Scientist: The target is a TerB-C domain-containing protein from Gammaproteobacteria.

Target sequence: MKNYPSLRNLLISIFSVDVGLEESDEIAALDSVLNDPVQRADIEDELRQLFQDSSISWSDLLENDEYVVYPADDEVDAKEYVVESLWNRVFPNEKVP

Starting minibinder: SLPGESFAEKRRRYRIESKKEKEVLRRLVREILGEELSEEELFKITLRVLMAVKKNPTLAIVLQRLAANPGDERAERILRKFVKRLLGA

The predicted pose of the binder on its target:
Amino acid sequence: MKNYPSLRNLLISIFSVDVGLEESDEIAALDSVLNDPVQRADIEDELRQLFQDSSISWSDLLENDEYVVYPADDEVDAKEYVVESLWNRVFPNEKVP
Amino acid sequence: SLPGESFAEKRRRYRIESKKEKEVLRRLVREILGEELSEEELFKITLRVLMAVKKNPTLAIVLQRLAANPGDERAERILRKFVKRLLGA
């Protein structure tokens, strides 16, 4: 996660199960972050980079020794979670790369 | 995953199931490492311990048993020994 600091902050502060937000509150919190143009630009750039990064583990992104966002069954399940929870919300008019 | 389960349902189920397990481990970590830990340090260490326990199928069962029955002295002894070793205490 050293290359994705803004995404890491989102996962820790909004999406972690230990924060305990329900889905509607997570959406609202994400929208609040995205209303800041600097944070939006950083998140957009990091998401585009993430989806081109062949070295990452989608499961480790979501479940590791720092936080648990989603205990995925495998890499496909994990990636689909990121698509639904982040890509589609940040880029609602773009298809997943 | 359960058949037809949404992402939100799976996350909620995980949160509910892990709550008592985290409470057990948090108590053990506090007892082993002492009271000078900040709440932030205690949380981070507890999560690392949980992940380590979950990687060992036998210890995962022991943790589930202790979380379901806090009076299970054998489960507690087994788990405490592992946590002490993991934390170097």

All structures and binding effects discussed here are computed predictions, not measurements.

What does the binder mutation Leu47Gln, in helix 2, do?

Colleague: It is predicted to boost binding, so this variant becomes the incumbent, the design that further mutations build on. Like leucine, glutamine rests against target Asp65, Glu66 and Tyr67, but its amide adds a hydrogen bond to the Asn64 backbone, which probably suits this polar loop.

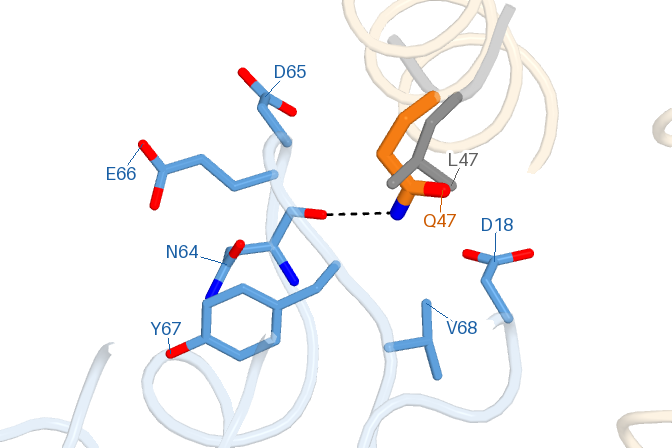
Leu47Gln near target Asp18 and Asn64 to Val68, with the old side chain gray, the new orange and target residues blue. These views use one predicted model apiece and draw its polar contacts as dashes; a bond that most other predictions lack is treated as absent in the text.

Scientist: And Ser18Thr, in helix 1?

Colleague: Predicted binding diminishes, so serine stays. Neither residue holds a steady target contact, leaving the loss unexplained.

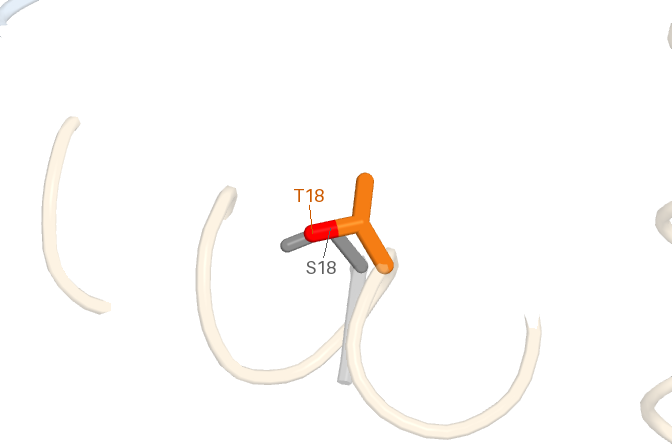
Ser18Thr, with no target residue nearby.

Scientist: What about Lys19Ile next door?

Colleague: It is also expected to diminish binding and is dropped. A charge gives way to a hydrophobic group, but neither engages the target steadily, so contacts offer no reason.

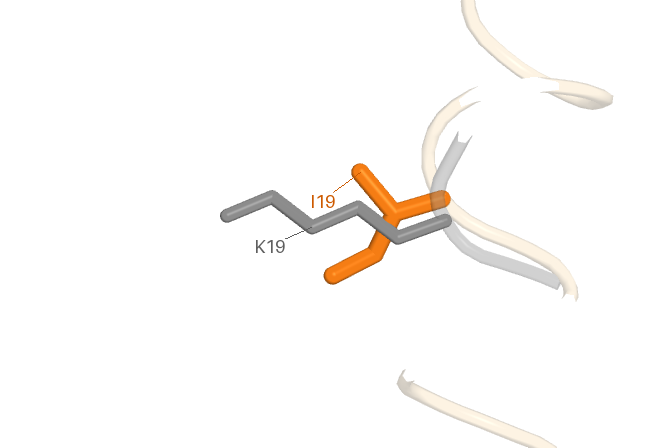
Lys19Ile, with no target residue in range.

Scientist: How do Ser1Met, in the opening loop, and Phe7Tyr, in helix 1, fare together?

Colleague: They boost predicted binding, and both join the incumbent. Ser1 loses its hydrogen bond to target Asp73, and Phe7 its packing against Tyr70, Glu80, Tyr81 and Glu84. Neither replacement makes a lasting contact, but the binder shifts.

Binder Tyr14 now meets target Tyr70 and hydrogen-bonds to Asp73, while binder Lys10 releases Tyr70 and Pro71. Binder Arg15 takes over from Arg11 at target Phe15, Val69 and Glu26. This rearrangement may explain the gain, though neither mutation can be credited alone.

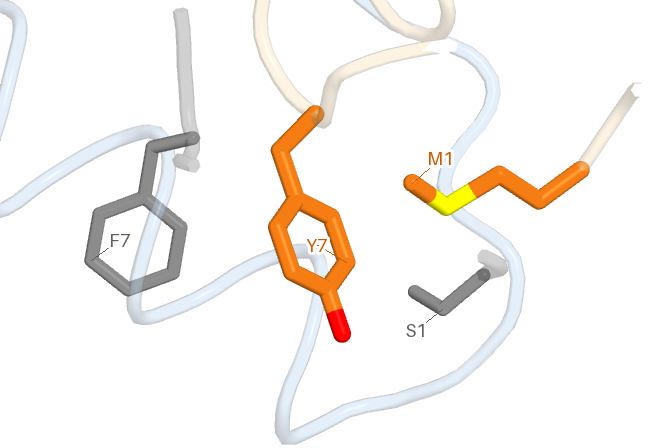
Ser1Met and Phe7Tyr, with the old binder laid onto the new pose.

Scientist: What follows from Pro3Glu in the opening loop with Arg15Glu in helix 1?

Colleague: Binding is predicted to diminish sharply, with no reliable placement of the binder, so neither is kept. Arg15 hydrogen-bonds to the backbones of target Phe15 and Val69, touches Val17 and forms a salt bridge with Glu26. Glutamate would plausibly repel that acid, though Pro3Glu may contribute.

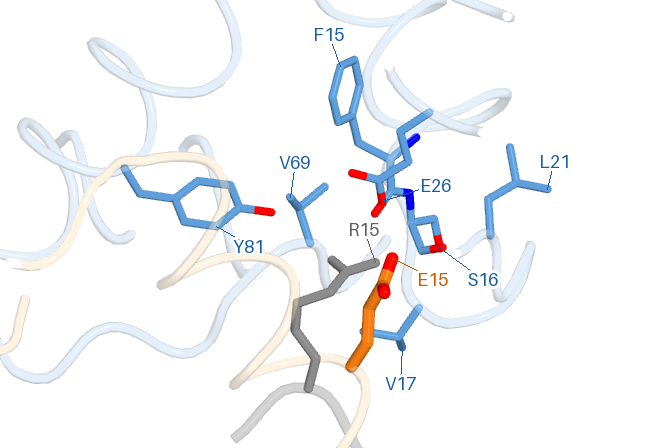
Arg15Glu on the earlier pose, near target Phe15, Glu26 and Val69.

Scientist: And Arg11Met, a turn earlier?

Colleague: Modelled binding diminishes greatly, and arginine stays. It lies against target Tyr70 and Tyr81 and pairs with Glu84. Methionine offers packing without charge, which may be why no convincing complex emerges.

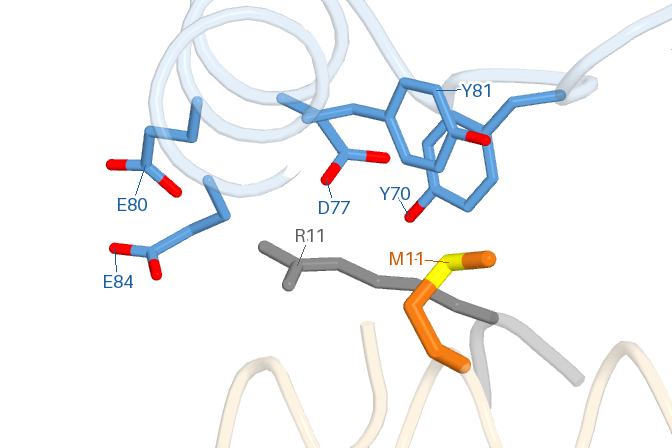
Arg11Met beside target Tyr70, Tyr81 and Glu84.

Scientist: Suppose a step combines Arg15Phe and Gln47Ile.

Colleague: That is predicted to diminish binding severely and is discarded. The binder's position becomes uncertain. Incumbent Gln47 now hydrogen-bonds to the backbones of target Asn64 and Tyr67, and Arg15 also grips backbone. Neither hydrophobic side chain can do that, so either could be responsible.

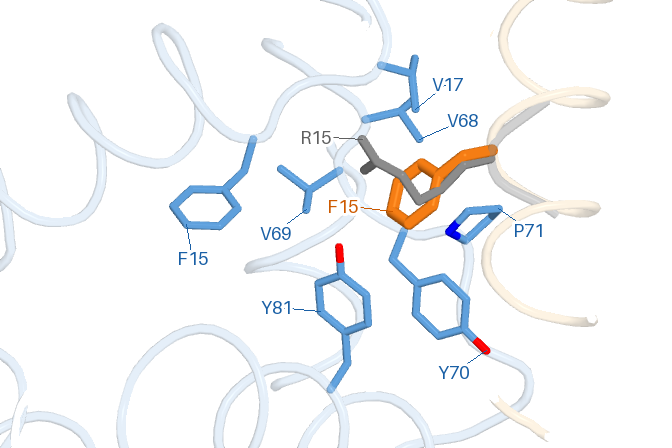
Arg15Phe on the earlier pose, near target Phe15, Val17 and Val69.

Scientist: What about Ser18Lys with Arg48Met, in helix 2?

Colleague: Expected binding diminishes steeply, without a dependable pose, and the incumbent stands. Since the shift, Ser18 touches target Pro71, while Arg48 has no steady partner. Lysine might crowd that spot, or losing arginine might weaken attraction to this acidic target.

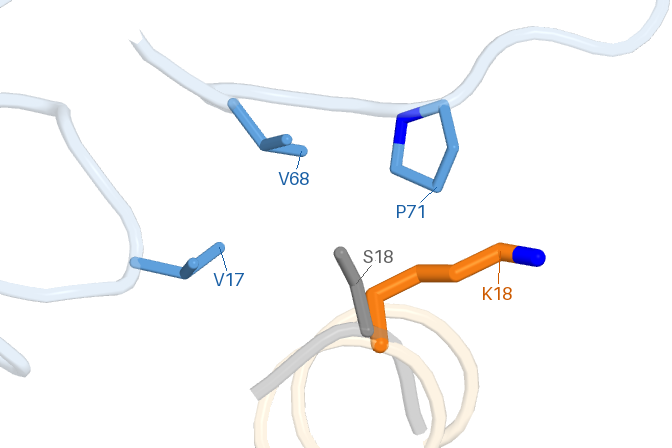
Ser18Lys on the earlier pose, near target Val17, Val68 and Pro71.

Scientist: How does Lys10Arg, in helix 1, do?

Colleague: It greatly diminishes predicted binding and is rejected. Lys10 bridges target Asp73 and Asp77, whereas the variant cannot be placed confidently. The charge is unchanged, so arginine's broader tip perhaps fits poorly.

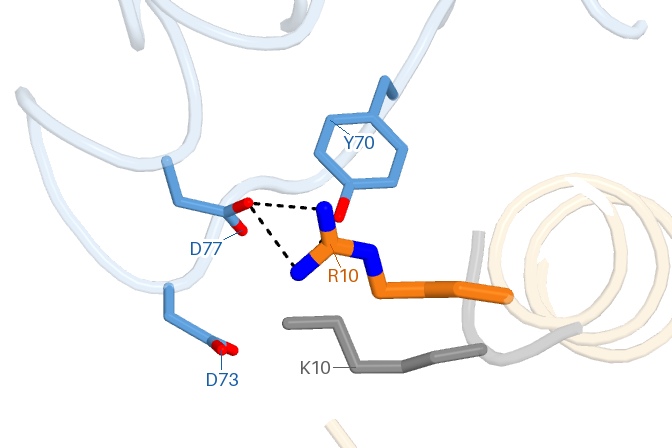
Lys10Arg beside target Tyr70, Asp73 and Asp77.

Scientist: And Arg15Pro?

Colleague: Binding is computed to diminish drastically, with no clear docking, so Arg15 remains. Proline cannot reproduce its hydrogen bonds or its salt bridge to target Glu26, and may distort helix 1 too.

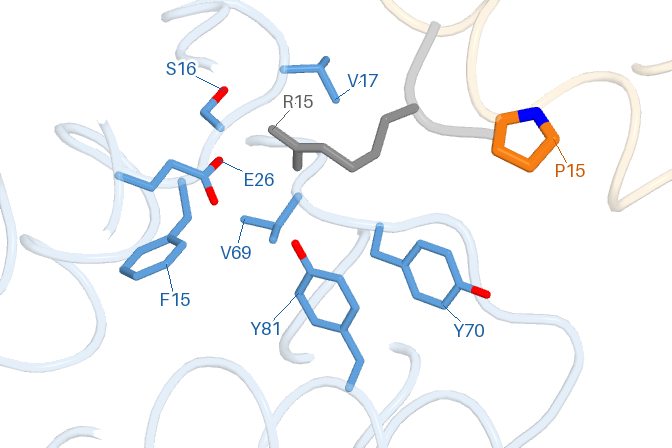
Arg15Pro on the earlier pose, near target Phe15, Glu26 and Val69.

Scientist: What if Pro3Glu comes with Ile61Ala, in helix 3?

Colleague: The pair is predicted to diminish binding heavily and is dropped. Neither position steadily contacts the target before or after. Binder Tyr14 loses its packing against target Asp73, which hardly explains so large an effect.

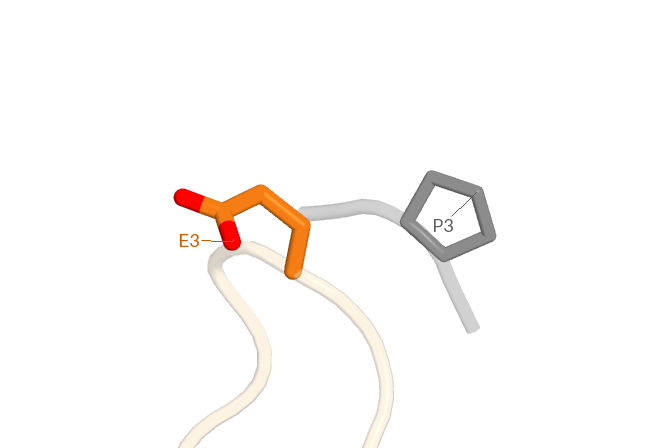
Pro3Glu, with no target residue nearby.

Scientist: How about Arg11Gln and Lys22Thr, both in helix 1?

Colleague: They strongly diminish modelled binding, and no trustworthy pose remains, so neither is adopted. Neutral side chains cannot keep Arg11's salt bridge to target Glu84 or Lys22's to Asp18. Either loss could matter.

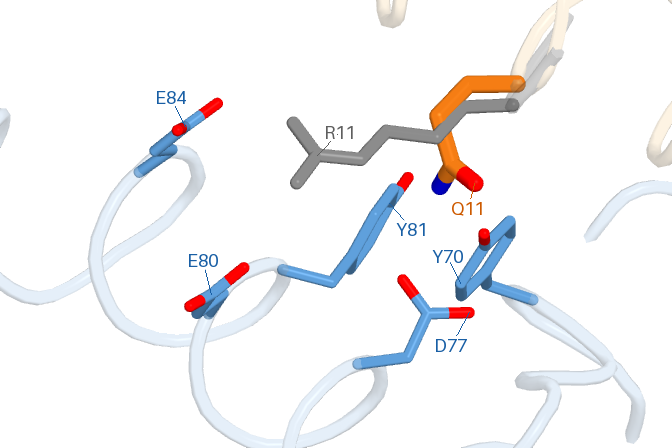
Arg11Gln on the earlier pose, near target Tyr70, Tyr81 and Glu84.

Scientist: And Gln47Phe with Leu50Tyr, in helix 2?

Colleague: Predicted binding diminishes sharply, leaving the incumbent in place. Phe47 still covers target Asp65 to Tyr67 but lacks glutamine's hydrogen bonds, a likely cost. Leu50 only grazes target Val68, and Tyr50 finds no steady partner. The binder also moves: its Tyr7 and Lys10 reach target Tyr70, while its Tyr14 leaves Tyr70 and Asp73. The mutations' effects cannot be separated.

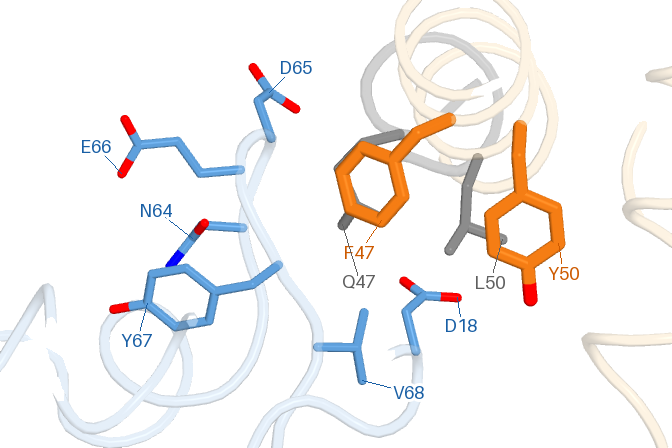
Gln47Phe and Leu50Tyr near target Asp18 and Asn64 to Val68.

Scientist: What does Gln47Ser do alone?

Colleague: It is expected to diminish binding greatly, with no credible pose, so glutamine stays. Serine is polar but probably too short to lie along the target loop and reach the Asn64 and Tyr67 backbones.

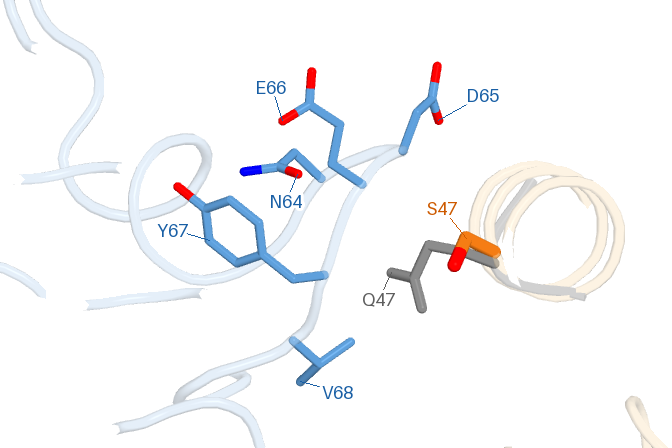
Gln47Ser on the earlier pose, near target Asn64 to Val68.

Scientist: And Arg11Glu?

Colleague: Computed binding diminishes severely, the placement is uncertain, and the mutation is discarded. An acid would face target Glu84 where arginine forms a salt bridge. Together with the methionine and glutamine variants, this suggests that positive charge matters here.

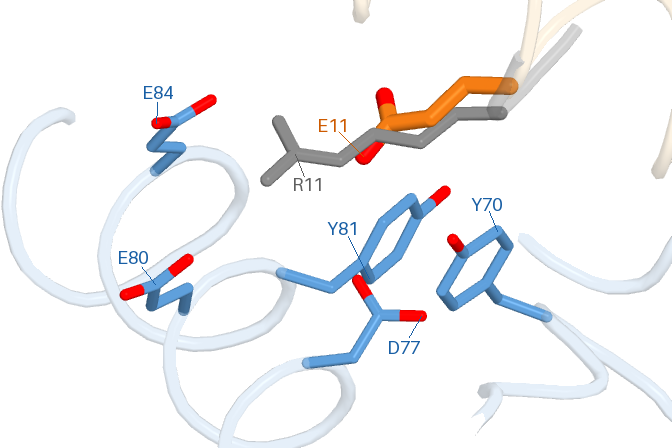
Arg11Glu on the earlier pose, near target Glu80, Tyr81 and Glu84.

Scientist: What comes of Phe43Trp, in helix 2?

Colleague: Predicted binding is essentially unchanged, and phenylalanine stays. Both rings rest against target Asp18, and the larger finds no additional partner.

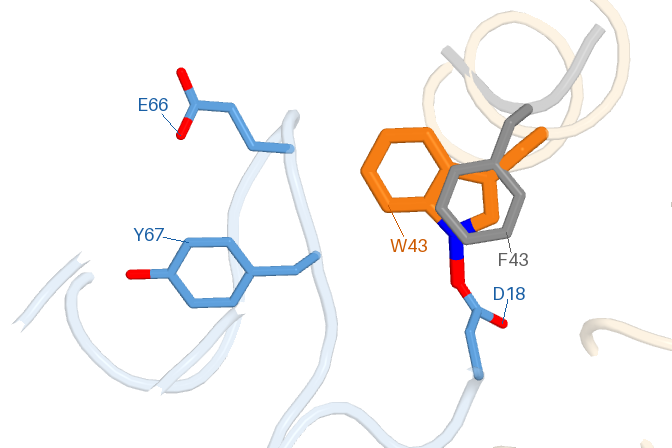
Phe43Trp beside target Asp18, Glu66 and Tyr67.

Scientist: How about Arg15Glu with Ala68Glu, in binder helix 3?

Colleague: This step is predicted to diminish binding greatly and is rejected, with no reliable complex. Binder Ala68 has no steady target contact, so charge reversal opposite target Glu26 seems the likelier cause, though it is not isolated.

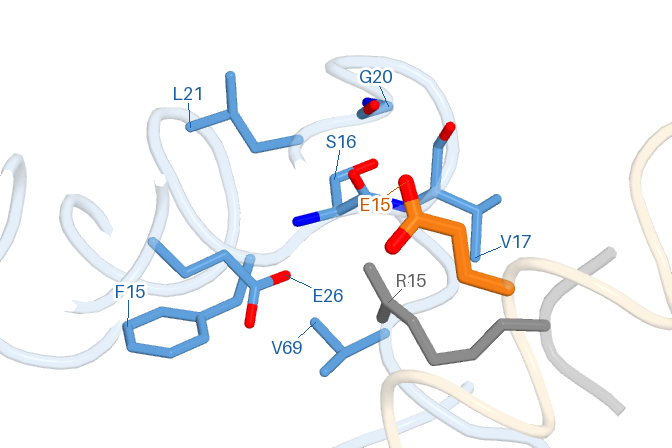
Arg15Glu on the earlier pose, near target Phe15, Val17 and Glu26.

Scientist: And Ser18Thr on the present incumbent?

Colleague: Here it is predicted to boost binding and is kept. Serine touches target Pro71, whereas threonine, with its extra methyl, meets Val68. Binder Arg12 gains a salt bridge to target Glu22, and binder Lys19 loses contact with Val17. The same mutation fares worse in the earlier pose, so its benefit probably depends on the shift bringing position 18 against the target.

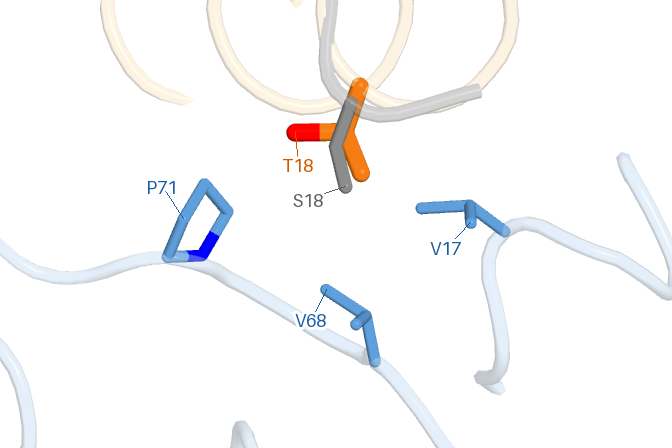
Ser18Thr beside target Val17, Val68 and Pro71.

Scientist: Which design is best overall?

Colleague: The one carrying Ser1Met, Phe7Tyr, Ser18Thr and Leu47Gln. It has a confidently modelled interface and is predicted to bind far better than the start.

Its sequence: MLPGESYAEKRRRYRIETKKEKEVLRRLVREILGEELSEEELFKITQRVLMAVKKNPTLAIVLQRLAANPGDERAERILRKFVKRLLGA

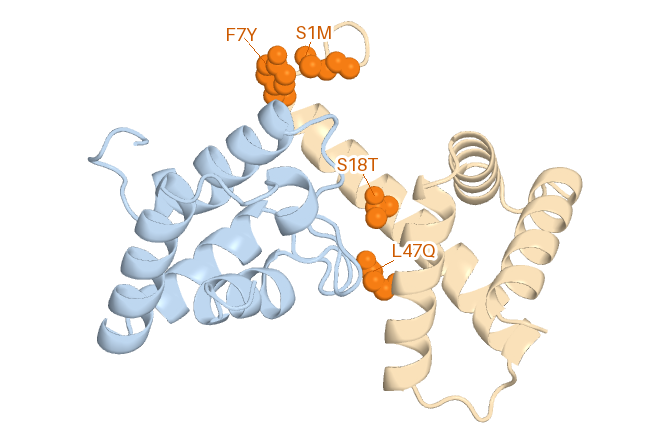
The final complex, with the target pale blue, the binder pale orange and mutated side chains as orange spheres.

Scientist: What does this target want from a binder?

Colleague: The predictions favor positive side chains along helix 1 facing the target's acids: binder Lys10 at Asp73 and Asp77, Arg11 at Glu84, Arg12 at Glu22, Arg15 at Glu26 and Lys22 at Asp18. They also favor long hydrogen-bonding side chains, binder Arg15 and Gln47, that reach exposed target backbone.

For packing, they favor binder Tyr14 against target Tyr70, Pro71 and Asp73, a compact Thr18 against Val68, and phenylalanine or tryptophan at binder position 43. Binder Met51 and Lys54 complete the interface at target Glu63.

They argue against neutralizing or reversing Arg11 or Arg15, swapping Lys10 even for arginine, and making Gln47 short or hydrophobic. Mutations away from the interface are not automatically safe, and a rejected one can deserve another look once the pose changes.